An exposed β-sheet poses a mixed chemical problem: a binder must cover nonpolar side chains while accommodating the polar and charged groups around them. Here the surface belongs to the RRM domain of Nix, the male determiner protein of Aedes aegypti, and the binder is a nanobody. Every structure and outcome below is a prediction, and none rests on a binding measurement.

Target sequence: YCIYIGNIPFFASKNDVVVKFAEYGETCNIYMQSNKPHCDVKPAIVRYRSRKSVDKSLCLNNSKFGNTILIVLPLS

Starting nanobody: EVQLLESGGGEVQPGGSLRLSCAASGFTSDIYINSWYRQAPGKQREWVSVITSSGRIYYAESVKGRFTISRDNAKNTLYLQMSSLRAEDTAVYYCVRVVITEEDDEFEIESYWGQGTLVTVKP

Structure prediction before any mutation:
Amino acid sequence: YCIYIGNIPFFASKNDVVVKFAEYGETCNIYMQSNKPHCDVKPAIVRYRSRKSVDKSLCLNNSKFGNTILIVLPLS
Amino acid sequence: EVQLLESGGGEVQPGGSLRLSCAASGFTSDIYINSWYRQAPGKQREWVSVITSSGRIYYAESVKGRFTISRDNAKNTLYLQMSSLRAEDTAVYYCVRVVITEEDDEFEIESYWGQGTLVTVKP
């Protein structure tokens, strides 16, 4: 069960994202794009162990993360 | 090689409408996220609208009810119909495609950005 996370600020690490999204359940994996030159945001995918965690994590859609507003969507 | 090419930007009066287009070429993945982002002078980049490869559609609260995202799969083209435009909609609008590849229970994720098209809403 996966979510797509968009608009992550370039200064956020994988661990910053894991810590935030672990509040909603056990995460199996995180996949995050490496920083690109002249790009201040990046996407990621978080795999949860359960659908219930996916559903709970959607509350973070339109939430502030650092200096940006996140996209959080179910993937599939 | 992959390419995203935006068009349709310009000057418009408040309350006016514009349609942005983004032609995509060279992409081969079946799993992707298409988005419009915008950045006003001196402001942070913000997402505007998203359409997934499965056809799910999302809007930022600030544009909900005024903007419509759509795509033409035969032309591999993403659209943003903007209506009831306001001064705060003035920005460079970017077409973005996030390509997701799954191999051996792992994901690879890569974002591709167009060069942007300027939308100016003049008083």
């Amino acid at each position: 069960y996966c979510i797509y996370i968009g608009n992550i600020p370039f200064f956020a690490s994988k661990n910053d994202v894991v810590v935030k999204f672990a509040e909603y359940g056990e995460t199996c994996n995180i996949y995050m794009q490496s920083n690109k030159p002249h790009c201040d945001v990046k996407p990621a995918i978080v795999r949860y162990r359960s659908r219930k965690s996916v559903d709970k994590s959607l509350c973070l859609n339109n939430s502030k993360f650092g200096n940006t507003i996140l996209i959080v969507l179910p993937l599939s | 090689e992959v390419q995203l090419l935006e068009s349709g930007g310009g000057e418009v009066q408040p309350g006016g409408s514009l349609r942005l287009s983004c032609a995509a070429s060279g992409f081969t993945s079946d799993i992707y996220i298409n988005s419009w982002y915008r950045q006003a002078p001196g402001k942070q980049r913000e997402w505007v609208s998203v359409i997934t490869s499965s056809g799910r559609i999302y809007y930022a609260e600030s544009v909900k009810g005024r903007f419509t995202i759509s795509r033409d799969n035969a032309k591999n083209t993403l659209y943003l119909q903007m209506s009831s435009l306001r001064a705060e909609d003035t920005a460079v609008y970017y077409c973005v495609r996030v390509v997701i590849t799954e191999e051996d229970d792992e994901f690879e994720i890569e974002s591709y950005w167009g060069q942007g098209t300027l939308v100016t809403v003049k008083p």

Numbering runs sequentially along each chain, without an antibody scheme. Each candidate is built from, and compared with, the best design so far, called the parent sequence.

## Candidate 1

Tyr58→Ile + Val98→Leu is disfavored by the calculation. In CDR2, Ile58 still rests against target Leu73. In CDR3, Leu98 keeps valine's contact with target Tyr4 but loses Pro43. Despite a few gains elsewhere, framework contacts with target Asn7, Asp40 and Asn67 disappear, suggesting that the nanobody sits differently.

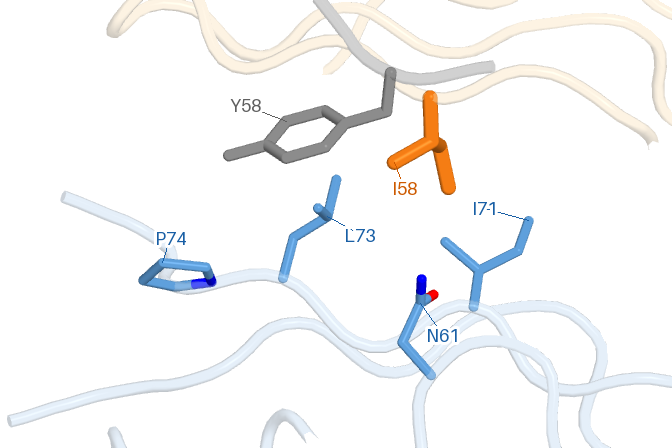
Tyr58→Ile beside target Ile71, Leu73 and Pro74, with the old side chain gray, the new one orange and target residues blue. Dashes in these pictures mark polar contacts in a single prediction; the text goes by what most predictions agree on, which may be fewer bonds.

## Candidate 2

Ile33→Tyr + Val98→Asn is predicted to destabilize the complex greatly. In the parent sequence, Ile33 of CDR1 and Val98 both lie against target Tyr4. No reliable binding geometry emerges for the candidate; added bulk or added polarity at this patch could be responsible.

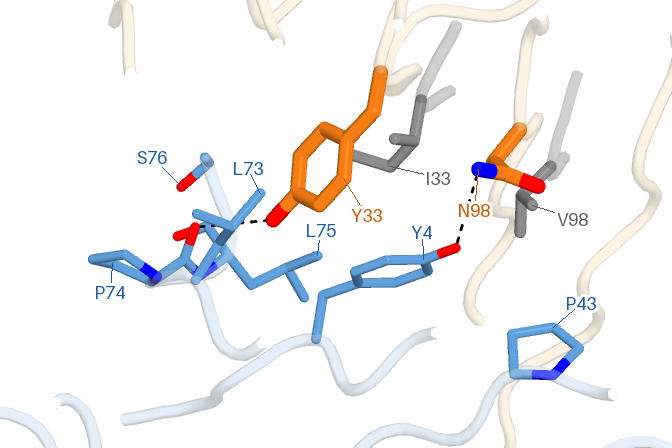
Ile33→Tyr + Val98→Asn near target Tyr4, Pro43 and Leu73.

## Candidate 3

With Phe107→Tyr + Ile109→Leu, the modelled interface improves. In CDR3, Tyr107 retains the ring's contacts with target Tyr31 and Ile45 but leaves Cys2. Leu109, like isoleucine, covers target Tyr31, Pro43, Ala44 and Ile45. Some contacts elsewhere are lost, including a salt bridge to target Asp40, so the contacts alone do not explain the gain. Both substitutions are carried forward.

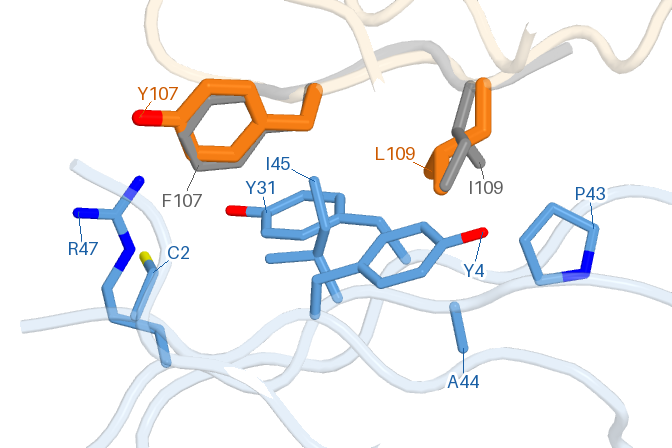
Phe107→Tyr + Ile109→Leu with target Tyr31, Pro43, Ala44 and Ile45.

## Candidate 4

Ser54→Phe + Leu109→Tyr is expected to hurt severely. Ser54 in CDR2 has no lasting contact with the target, whereas Leu109 occupies a largely nonpolar patch. The candidate cannot be placed with confidence. Tyrosine may be too large for that patch, although an effect of Phe54 cannot be excluded.

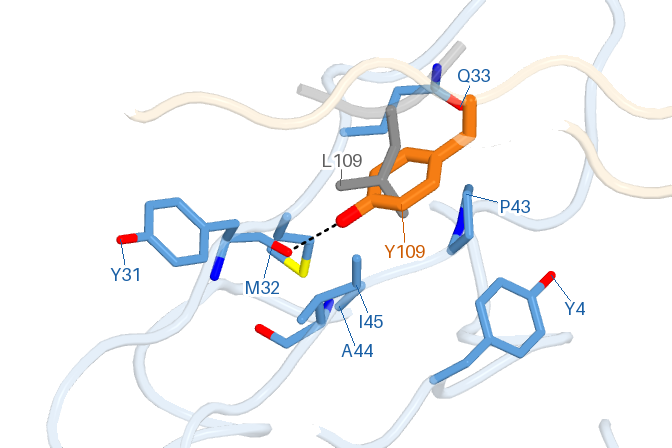
Leu109→Tyr among target Tyr31, Pro43, Ala44 and Ile45.

## Candidate 5

The calculation favors Thr52→Asp + Asp105→Gly. Position 52 in CDR2 remains marginal, grazing target Leu73 and now Pro74. In CDR3, Asp105 only brushes target Tyr31 and Arg47, but Gly105 forms backbone hydrogen bonds to both, and the binder's Leu109 also reaches target Tyr4. Glycine permits backbone angles that other residues resist, which may let the loop settle closer. The two substitutions, whose effects are not separated, enter the parent sequence.

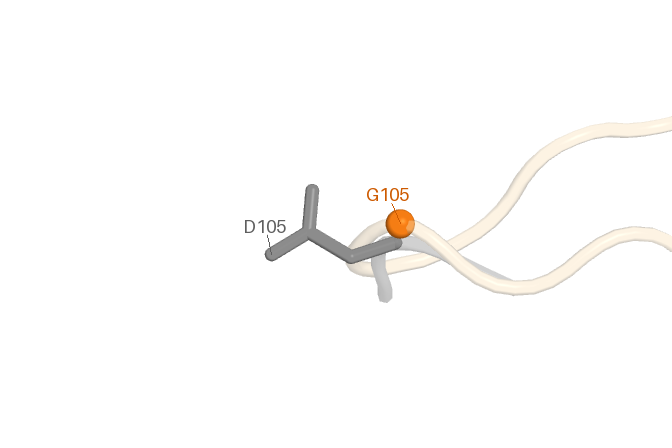
Asp105→Gly, with no target residue near enough to be drawn.

## Candidate 6

The modelled interface deteriorates with Glu106→Met + Ser111→Met, both in CDR3. Met106 still touches target Tyr31 but lacks glutamate's hydrogen bond to it. Met111 gains contact with target Pro43 and keeps a backbone bond to Gln33, while giving up serine's side-chain bond to Gln33 and its backbone bond to Lys36. The new packing apparently does not repay the lost hydrogen bonds.

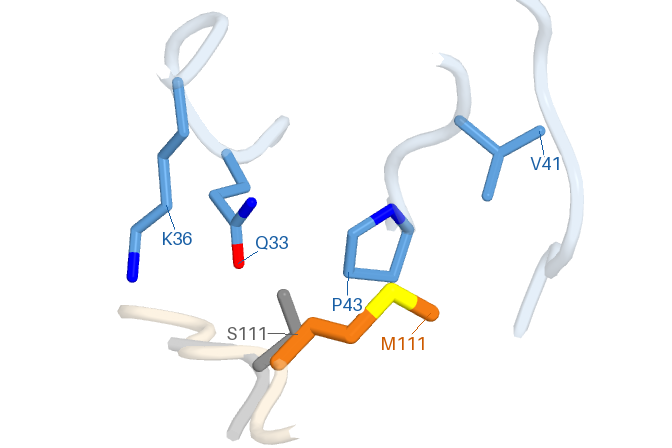
Ser111→Met beside target Gln33, Lys36, Val41 and Pro43.

## Candidate 7

Tyr58→Ala + Leu109→Tyr is strongly disfavored by the calculation. Alanine removes the ring that meets target Leu73, and no dependable model of the complex results. Tyr109 has now fared badly with two different partners, which strengthens the suspicion of crowding without proving it.

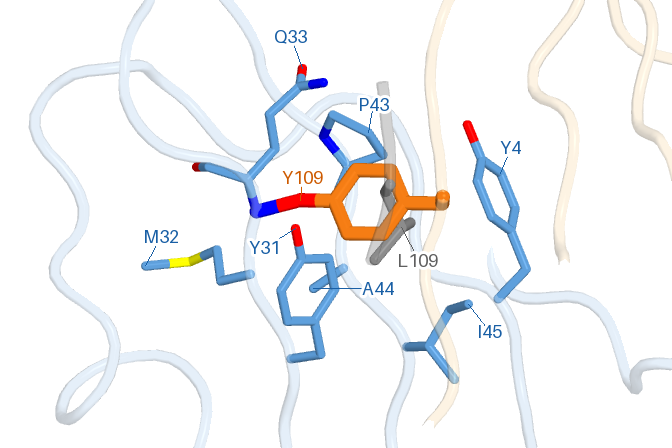
Leu109→Tyr with target Tyr4, Tyr31, Pro43 and Ile45.

## Candidate 8

Val50→Tyr + Leu109→Met is predicted to destabilize the complex substantially. In CDR2, Tyr50 contacts target Leu73 instead of Ile71. Met109 keeps most of leucine's neighbors but exchanges target Tyr4 for Met32. The framework contact with target Asn7 and the backbone bond to target Lys36 also vanish, perhaps because the altered shapes displace the binder.

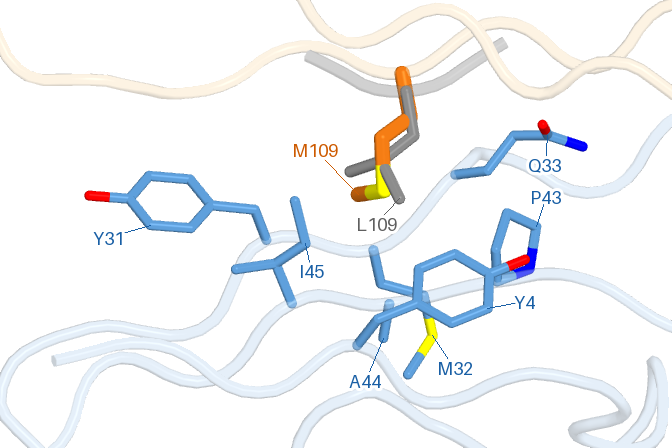
Leu109→Met near target Tyr4, Tyr31, Met32 and Pro43.

## Candidate 9

Val50→Trp + Leu109→Asn is expected to hurt greatly. The calculation finds no convincing arrangement, so any cause is inferred. Tryptophan may not fit where valine meets target Ile71, and asparagine brings an amide, costly to remove from water, to leucine's nonpolar site.

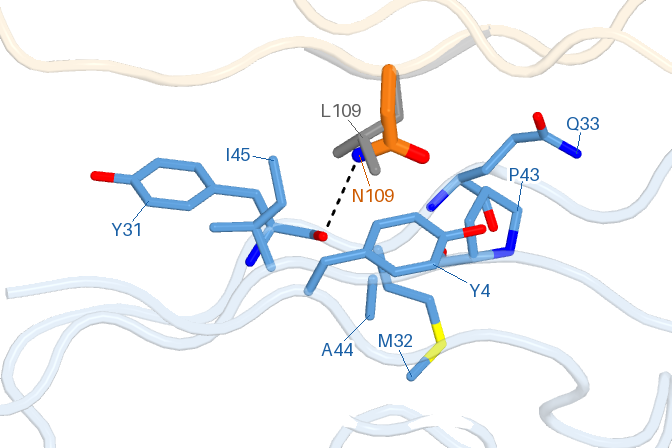
Leu109→Asn among target Tyr31, Pro43, Ala44 and Ile45.

## Candidate 10

Ser53→Val + Ile57→Thr is predicted to stabilize the complex. Both positions lie in CDR2. Val53, like serine, only skims target Leu75, and neither residue at position 57 makes a persistent target contact. The contacts offer no explanation for the gain. Both substitutions join the parent sequence.

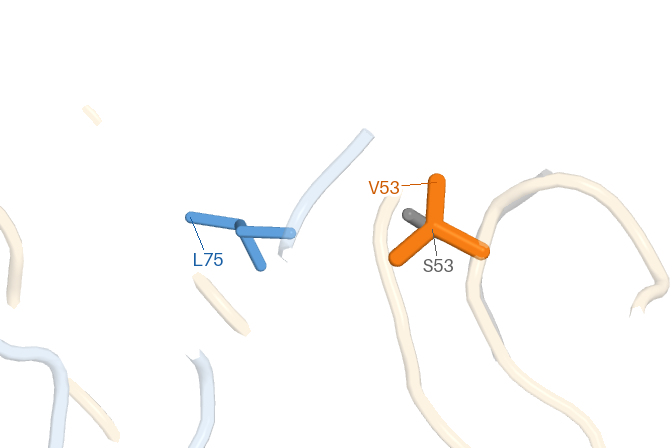
Ser53→Val beside target Leu75.

## Candidate 11

With Asp52→Thr + Tyr107→Arg, the modelled interface deteriorates sharply. Position 52 stays peripheral. Tyr107 lies against target Tyr31, Ile45 and Leu75, whereas arginine keeps only Tyr31 and brings its positive charge close to target Arg47. The binder's Gly105 and Trp47 each lose a hydrogen bond as well. Repulsion and lost packing are plausible causes, though the reversion at 52 may contribute.

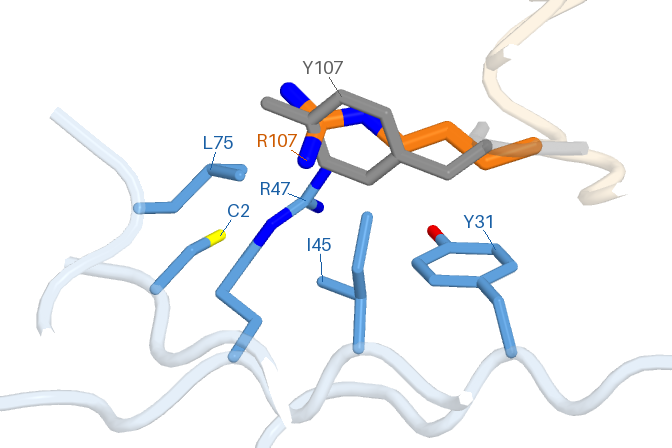
Tyr107→Arg with target Tyr31, Ile45, Arg47 and Leu75.

## Candidate 12

The calculation disfavors Tyr58→Phe + Ser111→Glu. Phe58 preserves the contact with target Leu73. Glu111 keeps the backbone bonds and touches target Pro43, but loses serine's side-chain bond to target Gln33. That loss may matter, as may the departure of the framework from target Asn7, Asn62 and Asn67.

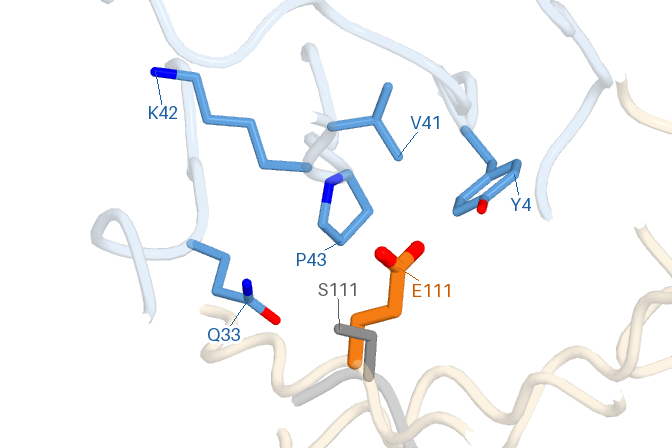
Ser111→Glu near target Gln33, Val41 and Pro43.

## Candidate 13

Tyr107→Met + Ser111→Asp is expected to hurt badly. Asp111 retains serine's hydrogen bonds, adds packing and forms a salt bridge with target Lys36. However, Met107 lacks tyrosine's contact with target Leu75, Glu106 loses its bond to target Tyr31, and Leu109 leaves target Tyr4. A salt bridge must pay for dehydrating two charges, so it may offer little against these losses.

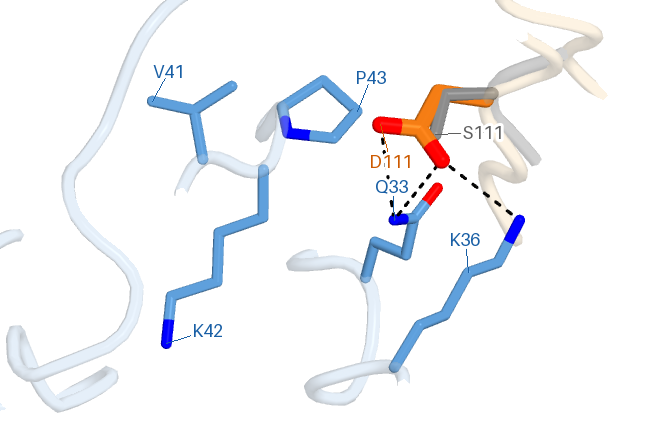
Ser111→Asp beside target Gln33, Lys36 and Pro43.

## Candidate 14

Tyr58→Phe + Val98→Gln is heavily disfavored by the calculation. No trustworthy geometry is obtained. Phenylalanine removes only a hydroxyl, while glutamine puts a longer, polar chain where valine meets target Tyr4 and Pro43. Position 98 is the likelier cause, since its other replacements also fare poorly, but none is tested alone.

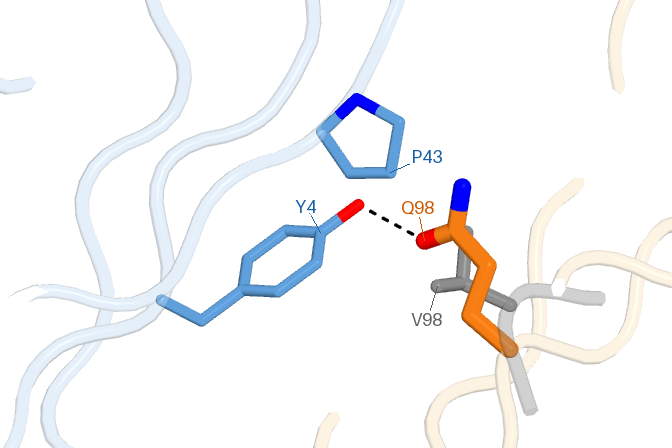
Val98→Gln with target Tyr4 and Pro43.

## Candidate 15

Ile100→Val + Ser111→Val is predicted to destabilize the complex severely. The shorter Val100 in CDR3 still reaches target Ile45. Val111 touches target Gln33 and Pro43 but makes none of serine's hydrogen bonds, even through its backbone. Gly105 also loses its bond to target Tyr31, and framework Trp113 leaves target Val41, suggesting a disturbance along the loop.

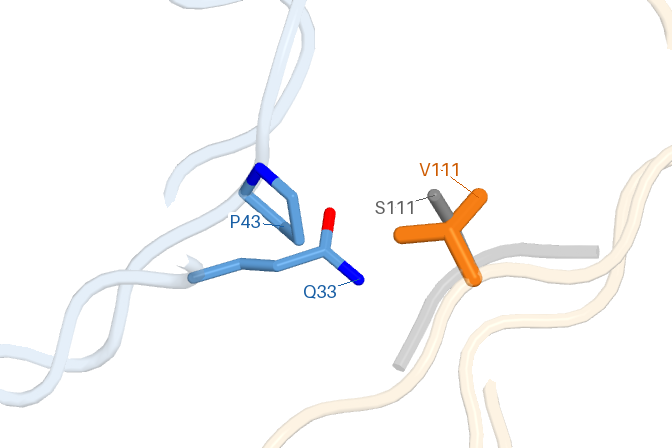
Ser111→Val beside target Gln33 and Pro43.

## Candidate 16

Val50→Thr + Tyr107→Leu is expected to hurt. The more polar Thr50 keeps target Leu73 but loses Ile71, and Leu107 keeps target Tyr31 and Ile45 but loses Leu75. Framework contacts with target Asn7, Asn62 and Asn67 disappear too. Gains elsewhere, including a salt bridge to target Asp40, apparently fail to compensate.

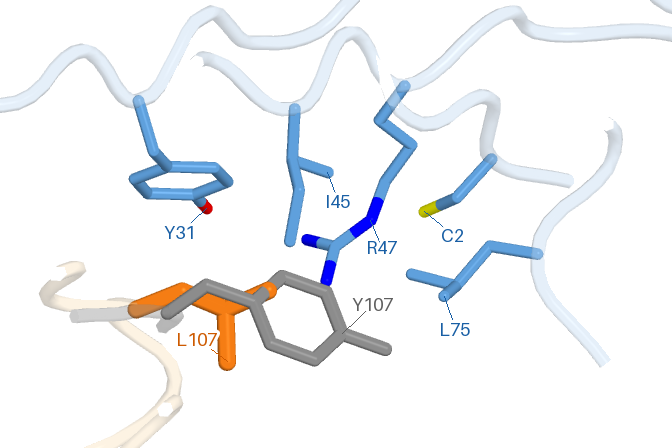
Tyr107→Leu near target Tyr31, Ile45 and Leu75.

## The resulting design

The best design is candidate 10, which the calculation strongly favors over the starting nanobody and models with a confident interface. It carries Thr52→Asp + Ser53→Val + Ile57→Thr + Asp105→Gly + Phe107→Tyr + Ile109→Leu.

Final sequence: EVQLLESGGGEVQPGGSLRLSCAASGFTSDIYINSWYRQAPGKQREWVSVIDVSGRTYYAESVKGRFTISRDNAKNTLYLQMSSLRAEDTAVYYCVRVVITEEDGEYELESYWGQGTLVTVKP

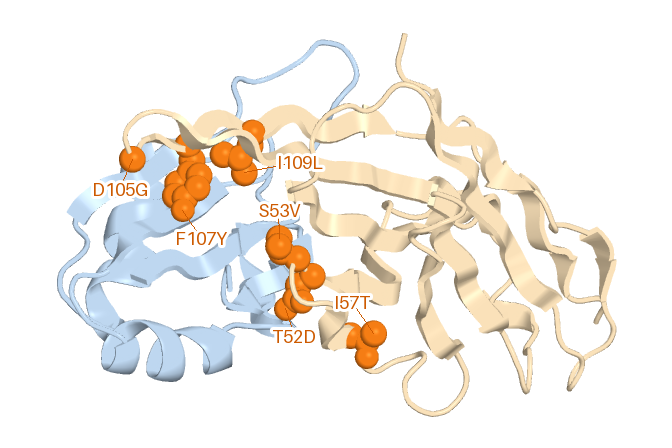
The final complex, with the target pale blue, the binder pale orange and side chains that differ from the start as orange spheres.

Because the substitutions come in pairs, preferences at single positions remain inferences. The predictions favor a CDR3 that covers the sheet with closely fitted side chains: compact Val98 against target Tyr4 and Pro43, aliphatic Ile100 against target Ile45, aromatic Tyr107 across target Tyr31, Ile45 and Leu75, and Leu109 among target Tyr4, Tyr31 and Pro43 to Ile45. The binder's Trp47, Val50 and Tyr58 cover a second nonpolar patch, formed by target Ile71 and Leu73.

Around this packing, the predictions favor hydrogen bonds from the Gly105 backbone to target Tyr31 and Arg47, from Glu106 to target Tyr31, and from the small, polar Ser111 to target Gln33 and Lys36. They argue against larger or polar residues at binder positions 50, 98 and 109, against replacing Ser111 or giving up the ring at 107, and against placing positive charge beside target Arg47.